# Shaping a nanobody against a bacterial antibiotic biosynthesis monooxygenase

The target monooxygenase: MILEVAHIKTHAERESEFEEAMRQAAPILMASAGYIGHDIHRCVENPSQYILFVRWQTLEDHMQGFRGSSAFTQWRAILNPHFAEPPQVLHYNQTHAFGQKA

The starting nanobody: QVQLQESGGGLVQPGGSLRLSCAASGFIGIPYASGWFRQAPGKEREFVAASPWIGGKTNYADSVKGRFTISTDNAKNTVYLQMNSLNSGDTAVYYCAADSGWGGDYNVEEEYDYWGQGTQVTVSS

Modelled complex:
């Protein structure tokens, strides 16, 4: 399992438009081979900033599979108008998982 | 602020070699993908080489295949272009480009978010 982390900045005072766009785009991402799940978080300190987490079975499922597909073109077309600057993306291996409260 | 800084350009004889470097700063980690483009006087900027920093495939313009090699050093946030067997057609300003994570076709300059200032490569006659 690989965690994709995207750092997103949106246009100020248009956060709900971005959040709706993310909702509209979600099925496109969810249909990708190797997709496990995703969630998006709005920064409390700076409400126009978000982190998108996407869990993939492999790095290649994201980097070659999704990124090389027509689905990615559709995904970008929905989301790109909402970005104030290019998102920055990294990938992570989980080293540890500790207890969680329900 | 993302910044790209090229180095390693200069004057070289035909058949010689140069290694260009492009140091990246201001990314949260490393760039997603990097490319090299070049512009000769009076010509449009053209694609030379591109690579993602992890996974994926390198790609080269036909005119440089077998002579140029793109590589990355992720620990130094630096992309390189090793240029061998240089000829007069390689004389140009070489630009480093980087994508932060949302680009598509790395052969296309519009897919890159950040650009360096350029470094001159001159192959003497």
């Amino acid at each position: 399992m690989i965690l994709e982390v995207a750092h997103i900045k949106t246009h100020a005072e248009r956060e709900s438009e971005f959040e709706e766009a993310m909702r509209q785009a979600a099925p496109i991402l969810m249909a990708s081979a190797g997709y496990i799940g995703h969630d998006i978080h709005r920064c409390v300190e700076n409400p126009s900033q978000y982190i998108l987490f996407v869990r993939w079975q492999t790095l290649e499922d994201h980097m070659q599979g999704f990124r090389g597909s027509s689905a990615f073109t559709q995904w970008r077309a929905i989301l790109n108008p909402h970005f104030a600057e290019p998102p920055q993306v990294l990938h992570y291996n989980q080293t540890h998982a500790f207890g969680q409260k329900a | 602020q993302v910044q790209l800084q090229e180095s390693g350009g200069g004057l070289v004889q035909p058949g010689g070699s140069l290694r260009l470097s492009c140091a990246a700063s201001g990314f949260i980690g490393i760039p997603y993908a990097s490319g090299w483009f070049r512009q000769a006087p009076g010509k449009e900027r053209e694609f030379v080489a591109a690579s993602p920093w992890i996974g994926g495939k390198t790609n080269y313009a036909d005119s440089v295949k077998g002579r140029f090699t793109i590589s990355t050093d992720n620990a130094k946030n630096t992309v390189y272009l090793q240029m061998n067997s240089l000829n007069s057609g390689d004389t140009a300003v070489y630009y480093c480009a980087a994508d932060s994570g949302w680009g598509g076709d790395y052969n296309v300059e519009e897919e890159y978010d950040y650009w360096g200032q350029g470094t001159q490569v001159t192959v003497s006659s």

The site combines target helices, which carry Met63, Arg67, Phe72, Trp75 and Arg76, with a loop and strand running from Pro86 to His91. The nanobody meets it mainly through its third binding loop, CDR3, with help from CDR1. Residues are numbered sequentially along each chain, without an antibody scheme.

Every structure here is a computer model, and every effect on binding is predicted from those models rather than measured. Each trial mutates the best design so far, the incumbent, and its mutations are kept only if the variant ranks higher.

## 1. Methionine in place of Ile54

The nanobody's Ile54, in CDR2, only grazes the target's Leu59 and Met63. With methionine there, the design ranks lower. The model cannot place this variant reliably, and such faint original contacts do little to explain the loss.

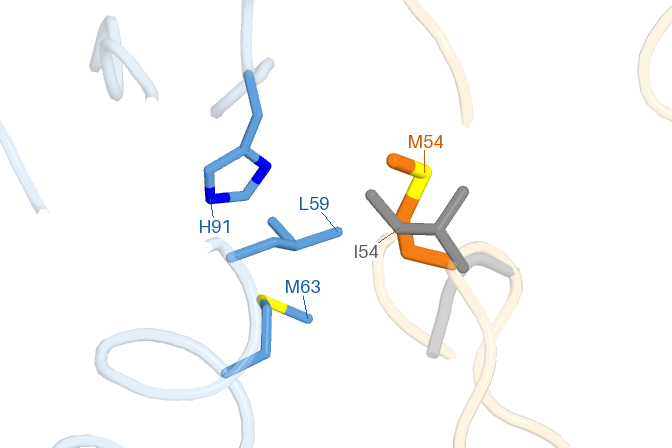
Methionine (orange) in place of Ile54 (gray), with target residues Leu59, Met63 and His91 in blue. Here and below, any dashes link polar atoms that lie close in one sampled model; a bond that most other predictions lack is treated as absent in the text.

## 2. Threonine in place of Ile28

In CDR1, Ile28 rests against the target's His7 and Gln88, and its backbone hydrogen-bonds to Gln88. Threonine is disfavored by the calculation. No dependable pose emerges, but a smaller, more polar side chain plausibly covers this patch less well.

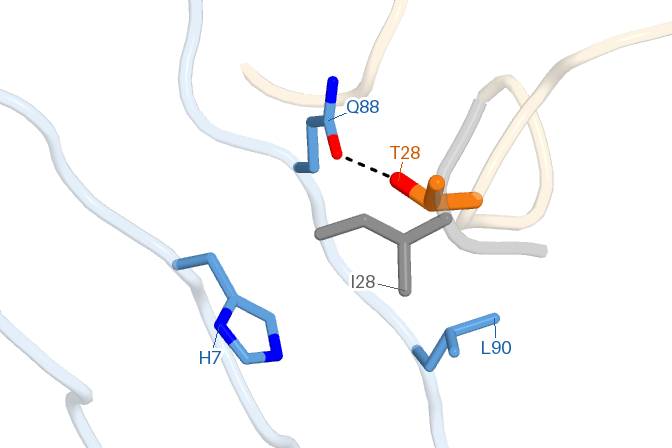
Threonine in place of Ile28, with the target's His7, Gln88 and Leu90.

## 3. Glutamine in place of Gly104

Gly104, in CDR3, has no side chain and only brushes the target's Arg67 and Arg76. The glutamine variant ranks higher and becomes the incumbent.

Gln104 hydrogen-bonds to the target backbone at Arg67 and Ser69, and also to Thr73, while lying against Phe72. Its long, amide-tipped side chain seems to reach polar groups that glycine leaves unused, outweighing a lost hydrogen bond from the nanobody's Tyr106 to Arg67.

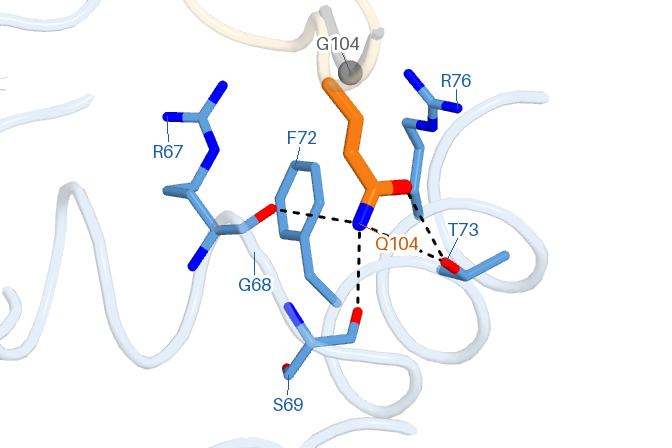
Glutamine in place of Gly104, with the target's Arg67, Ser69, Phe72 and Thr73.

## 4. Tyrosine in place of both Phe27 and Gln104

Phe27, in CDR1, has marginal contact with the target's Gln88, while Gln104 holds its new hydrogen bonds. The double mutant ranks far lower and has no trustworthy pose. A bulky ring probably cannot reproduce the amide's bonding at 104, though the mutations' effects cannot be separated.

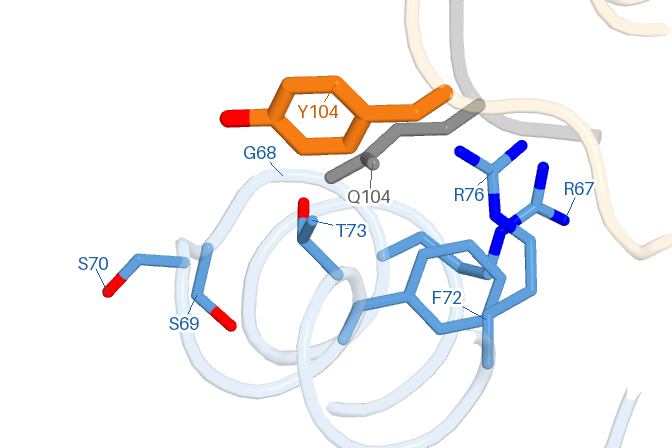
Tyrosine in place of Gln104, with the target's Arg67, Ser69, Phe72 and Thr73.

## 5. Aspartate in place of Tyr32 and Glu111, serine in place of Gln104

CDR1's Tyr32 lies against the target's Met63, Arg67 and Val89 and hydrogen-bonds to Arg67. In CDR3, Gln104 bonds to the target's Arg67, Ser69 and Thr73, and Glu111 forms a salt bridge with its Arg76.

The calculation strongly disfavors the combination and leaves its placement uncertain. Each new side chain is shorter and may fall short of the old partners, but none can be blamed alone.

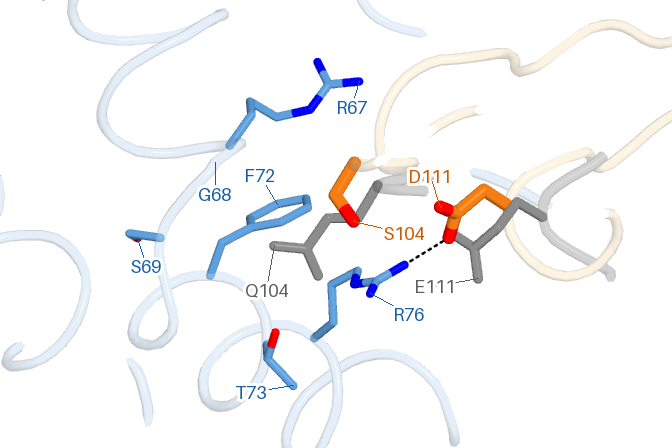
Serine in place of Gln104 and aspartate in place of Glu111, with the target's Arg67, Thr73 and Arg76.

## 6. Phenylalanine in place of Gln104

This time Gln104, with its hydrogen bonds and its contact with the target's Phe72, changes alone. The design ranks far lower, without a reliable pose. Phenylalanine's side chain cannot make those bonds, which suggests that this spot prefers a flexible polar group despite its aromatic neighbor.

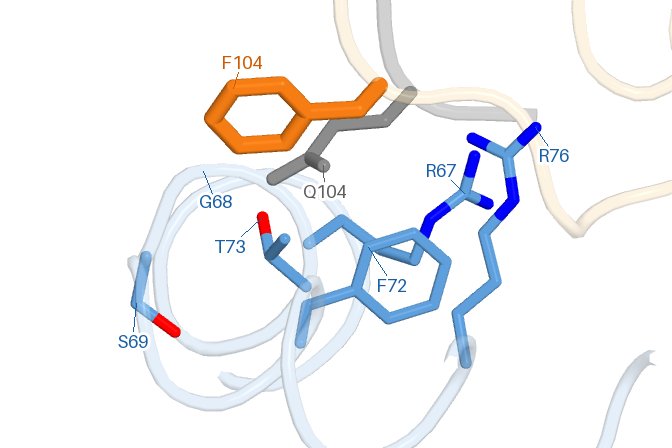
Phenylalanine in place of Gln104, with the target's Ser69, Phe72 and Thr73.

## 7. Isoleucine in place of Trp102

CDR3's Trp102 nestles among the target's Trp75, Arg76, Phe83, Pro87 and Val89. Its side chain hydrogen-bonds to Asn80 and its backbone to Arg76. Isoleucine is heavily disfavored, and the model settles on no clear arrangement. Being hydrophobic is apparently not enough: isoleucine lacks both the broad ring and its hydrogen-bond donor.

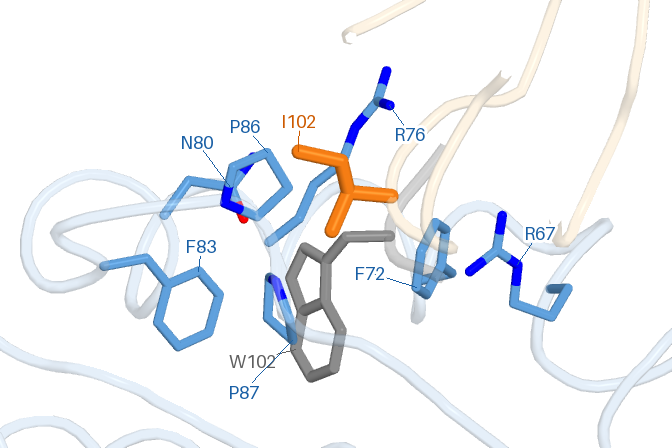
Isoleucine in place of Trp102, with the target's Arg76, Asn80, Phe83 and Pro87.

## 8. Leucine in place of Phe27, serine in place of Asp113

Phe27 skims the target's Gln88, and Asp113, in CDR3, leans on its Pro86. Together the mutations rank lower. Leu27 now sits against Gln88 and Ser113 still meets Pro86, so the contacts do not account for the drop.

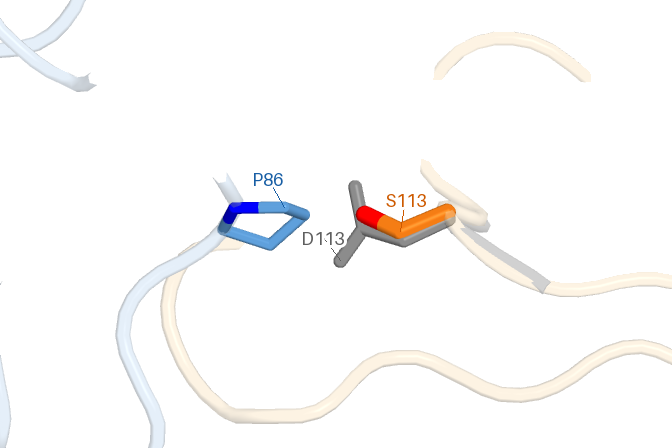
Serine in place of Asp113, with the target's Pro86.

## 9. Leucine in place of Ile28, glutamine in place of Gly101, serine in place of Asp113

Ile28 touches the target's His7 and Gln88, and Asp113 its Pro86. The backbone of CDR3's Gly101 hydrogen-bonds to the target's Arg67 and Pro87. This set is disfavored by the calculation.

Leu28 and Ser113 preserve the old contacts. Gln101 keeps the Arg67 bond and reaches the target's Val89 but loses the Pro87 bond, and the nanobody's Tyr32 no longer bonds to Arg67. A side chain at 101 may distort the loop, though Ser113 could also be responsible.

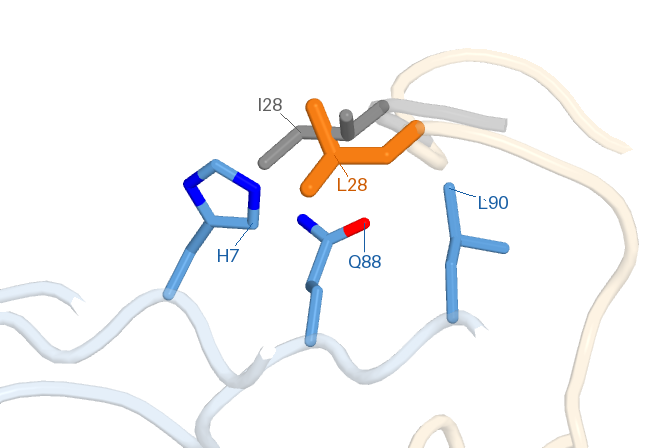
Leucine in place of Ile28, with the target's His7, Gln88 and Leu90.

## 10. Glutamine in place of Tyr106

In the incumbent, CDR3's Tyr106 only just reaches the target's Arg67. The ranking is essentially unchanged, so tyrosine stays. Gln106 makes no lasting contact, and the nanobody's Tyr32 slips off the target's Val89; neither change seems to matter much here.

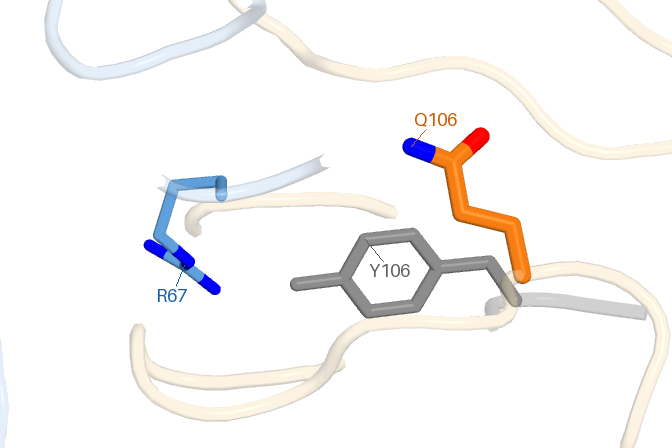
Glutamine in place of Tyr106, with the target's Arg67.

## 11. Threonine in place of Phe27, tryptophan in place of Tyr114

Phe27 and CDR3's Tyr114 lightly touch the target's Gln88 and Pro86, respectively. The pair ranks far lower, and the model cannot position it with confidence. Those slight contacts do not explain so large a fall; perhaps one of the original rings supports the nanobody's own loops.

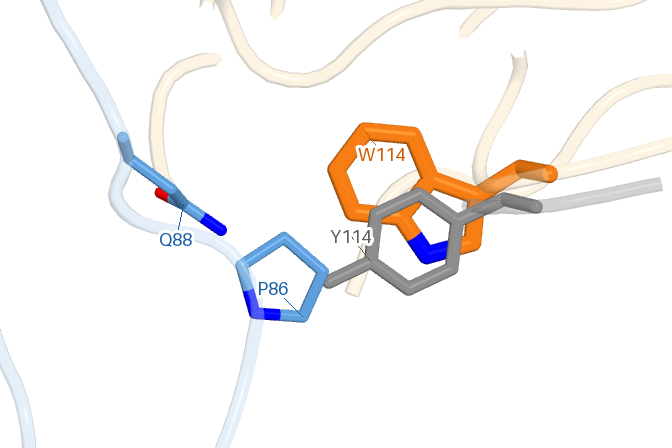
Tryptophan in place of Tyr114, with the target's Pro86 and Gln88.

## 12. Aspartate in place of Gly103

Gly103, in CDR3, hydrogen-bonds through its backbone to the target's Arg67. Aspartate is strongly disfavored and yields no credible pose. An acid near Arg67 and Arg76 looks attractive, but the loop may need glycine's small size or unusual backbone freedom.

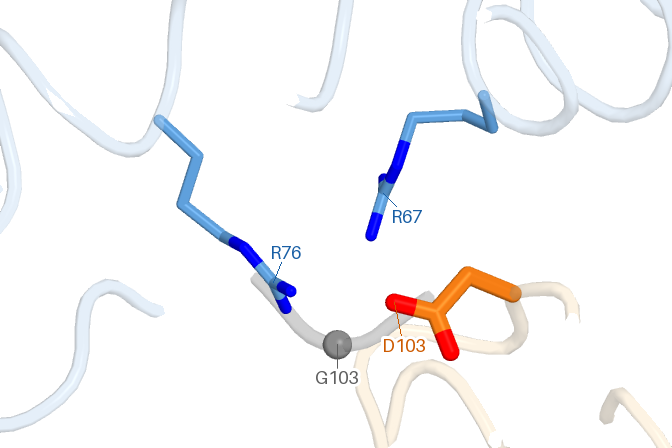
Aspartate in place of Gly103, overlaid on the earlier design's pose, with the target's Arg67 and Arg76.

## 13. Proline in place of Asp113

Asp113 sits against the target's Pro86. With proline, the design ranks higher and takes over as incumbent. Pro113 has the same partner, so the gain may come from a stiffer loop or a better match between nonpolar rings. Serine, tried only alongside other mutations, offers neither.

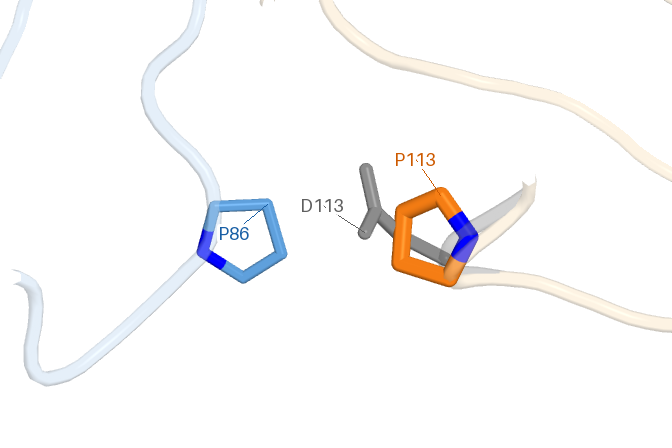
Proline in place of Asp113, with the target's Pro86.

## 14. Alanine in place of Tyr32, glutamate in place of Asp99

Tyr32 covers the target's Met63, Arg67 and Val89, whereas CDR3's Asp99 has no steady partner on the target. The calculation favors the pair, and both are carried forward.

Ala32 gives up those contacts, but Glu99 forms a salt bridge with Arg67. Elsewhere, Trp102 gains contact with the target's Leu79, and Gln104 and Tyr106 hydrogen-bond to its Arg76 and Arg67, respectively. Removing the ring may make room for the longer acid, although neither mutation is tested alone.

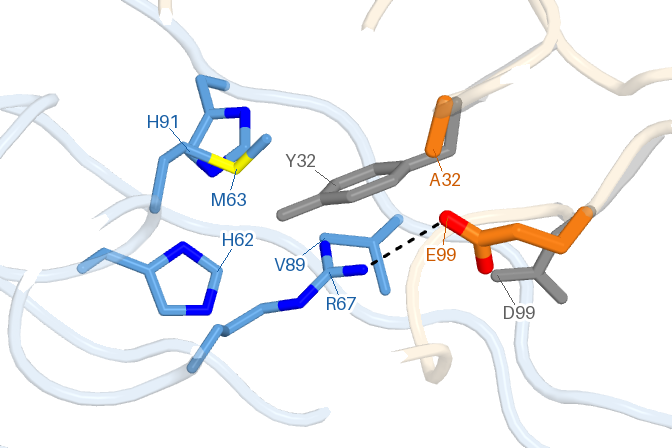
Alanine in place of Tyr32 and glutamate in place of Asp99, with the target's Met63, Arg67 and Val89.

## 15. Asparagine in place of Asp105

Asp105 lies in CDR3 without any persistent target contact. The variant ranks about level with the incumbent and is not kept. Asn105 also finds no partner, so the charge here appears unimportant.

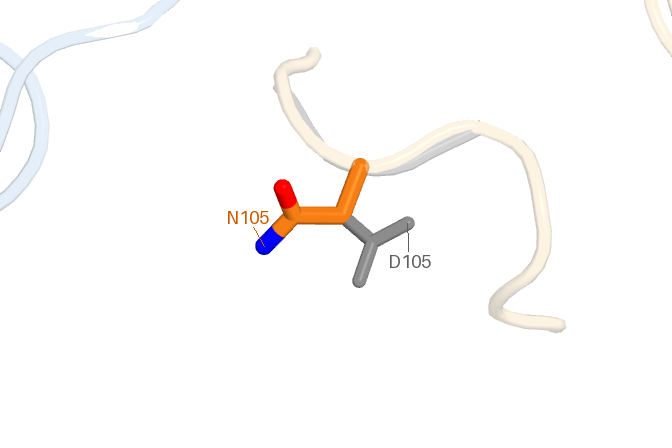
Asparagine in place of Asp105, with no target residue near enough to draw.

## 16. Leucine in place of Ile28, asparagine in place of Asp105

Ile28 meets the target's His7 and Gln88, while Asp105 stays clear of the interface. The calculation shows no real preference, and the incumbent stands. Leu28 keeps the old contacts and adds the target's Leu90, and Asn105 remains unengaged. Unlike threonine, leucine seems a fair hydrophobic substitute.

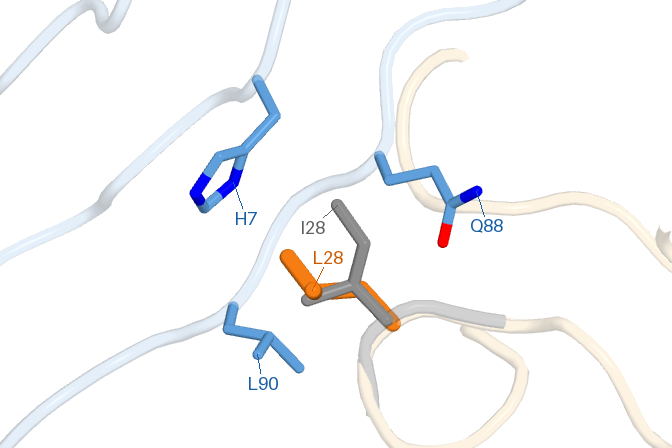
Leucine in place of Ile28, beside the target's His7, Gln88 and Leu90.

## 17. Leucine in place of Ile28, phenylalanine in place of Ile30, isoleucine in place of Pro52

Ile28 again starts on the target's His7 and Gln88. Its CDR1 neighbor Ile30 grazes the target's Leu90, and CDR2's Pro52 has no steady contact. The trio ranks higher and becomes the incumbent.

Leu28 retains the old contacts, Phe30 has no stable partner, and Ile52 only brushes the target's Met63. The nanobody's Gly26 gains a backbone hydrogen bond to Gln88. Since leucine looked neutral before, the other mutations may help by reshaping the loops, but the credit cannot be assigned.

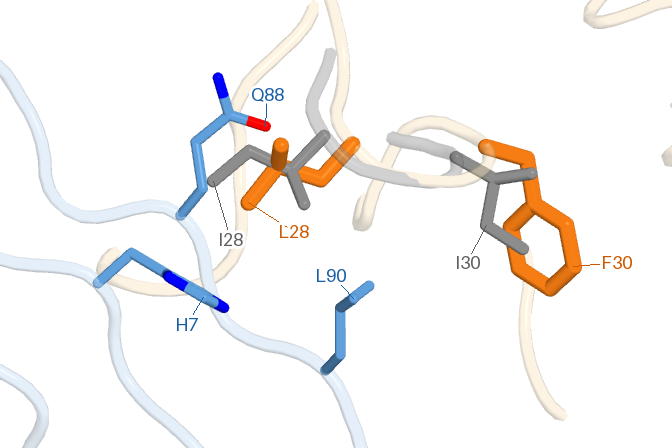
Leucine in place of Ile28 and phenylalanine in place of Ile30, with the target's His7, Gln88 and Leu90.

## 18. Aspartate in place of Ser100

CDR3's Ser100 hydrogen-bonds to the backbone of the target's Pro87, rests on Gln88 and pairs backbone to backbone with Val89. With aspartate, the design ranks far lower.

Asp100 keeps the Val89 pairing but trades the Pro87 bond for one to Gln88. The nanobody's Gly26 and Leu28 lose their bonds to Gln88, and Leu28 leaves the target's His7, although Ile54 gains contact with its Leu59. A carboxylate cannot donate a hydrogen bond as serine does, and it may draw Gln88 away from CDR1.

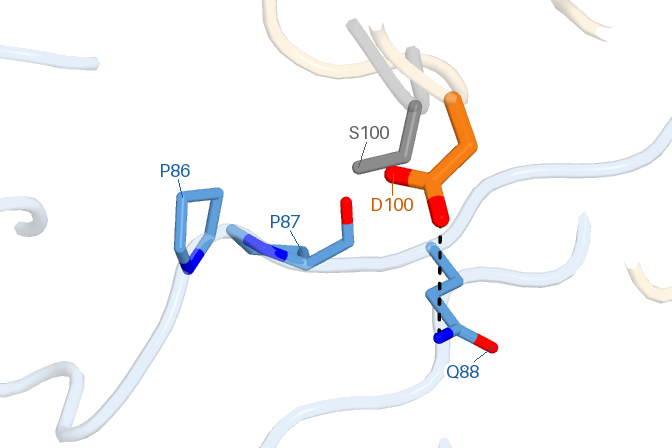
Aspartate in place of Ser100, with the target's Pro86, Pro87 and Gln88.

## What this target wants from a binder

The best design comes from trial 17 and ranks far higher than the start. It carries Leu28, Phe30, Ala32, Ile52, Glu99, Gln104 and Pro113.

Its sequence: QVQLQESGGGLVQPGGSLRLSCAASGFLGFPAASGWFRQAPGKEREFVAASIWIGGKTNYADSVKGRFTISTDNAKNTVYLQMNSLNSGDTAVYYCAAESGWGQDYNVEEEYPYWGQGTQVTVSS

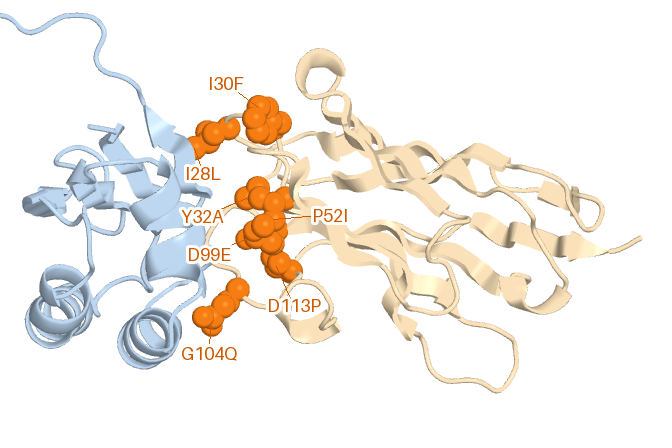
The final complex, with the target pale blue, the nanobody pale orange and its mutated side chains as orange spheres.

The predictions favor an interface carried by CDR3. Trp102 supplies a broad ring between the target's helix and its Pro87 and Val89. Ser100 offers a small hydrogen-bond donor to the target backbone, and Gln104 a long polar side chain toward the target's Ser69 and Thr73. Glutamates at 99 and 111 pair with the target's Arg67 and Arg76. At the edges, the calculation favors proline at 113 against the target's Pro86, and isoleucine or leucine at 28 against its His7 and Gln88.

The predictions argue against shrinking Trp102, putting an aromatic ring at 104, placing aspartate at 100 or 103, or using threonine at 28 or methionine at 54. Glycine is the safer choice at 103 and, less certainly, at 101. Positions 105 and 106 tolerate the mutations tried, but a light contact is no guarantee that a nanobody residue is free to change.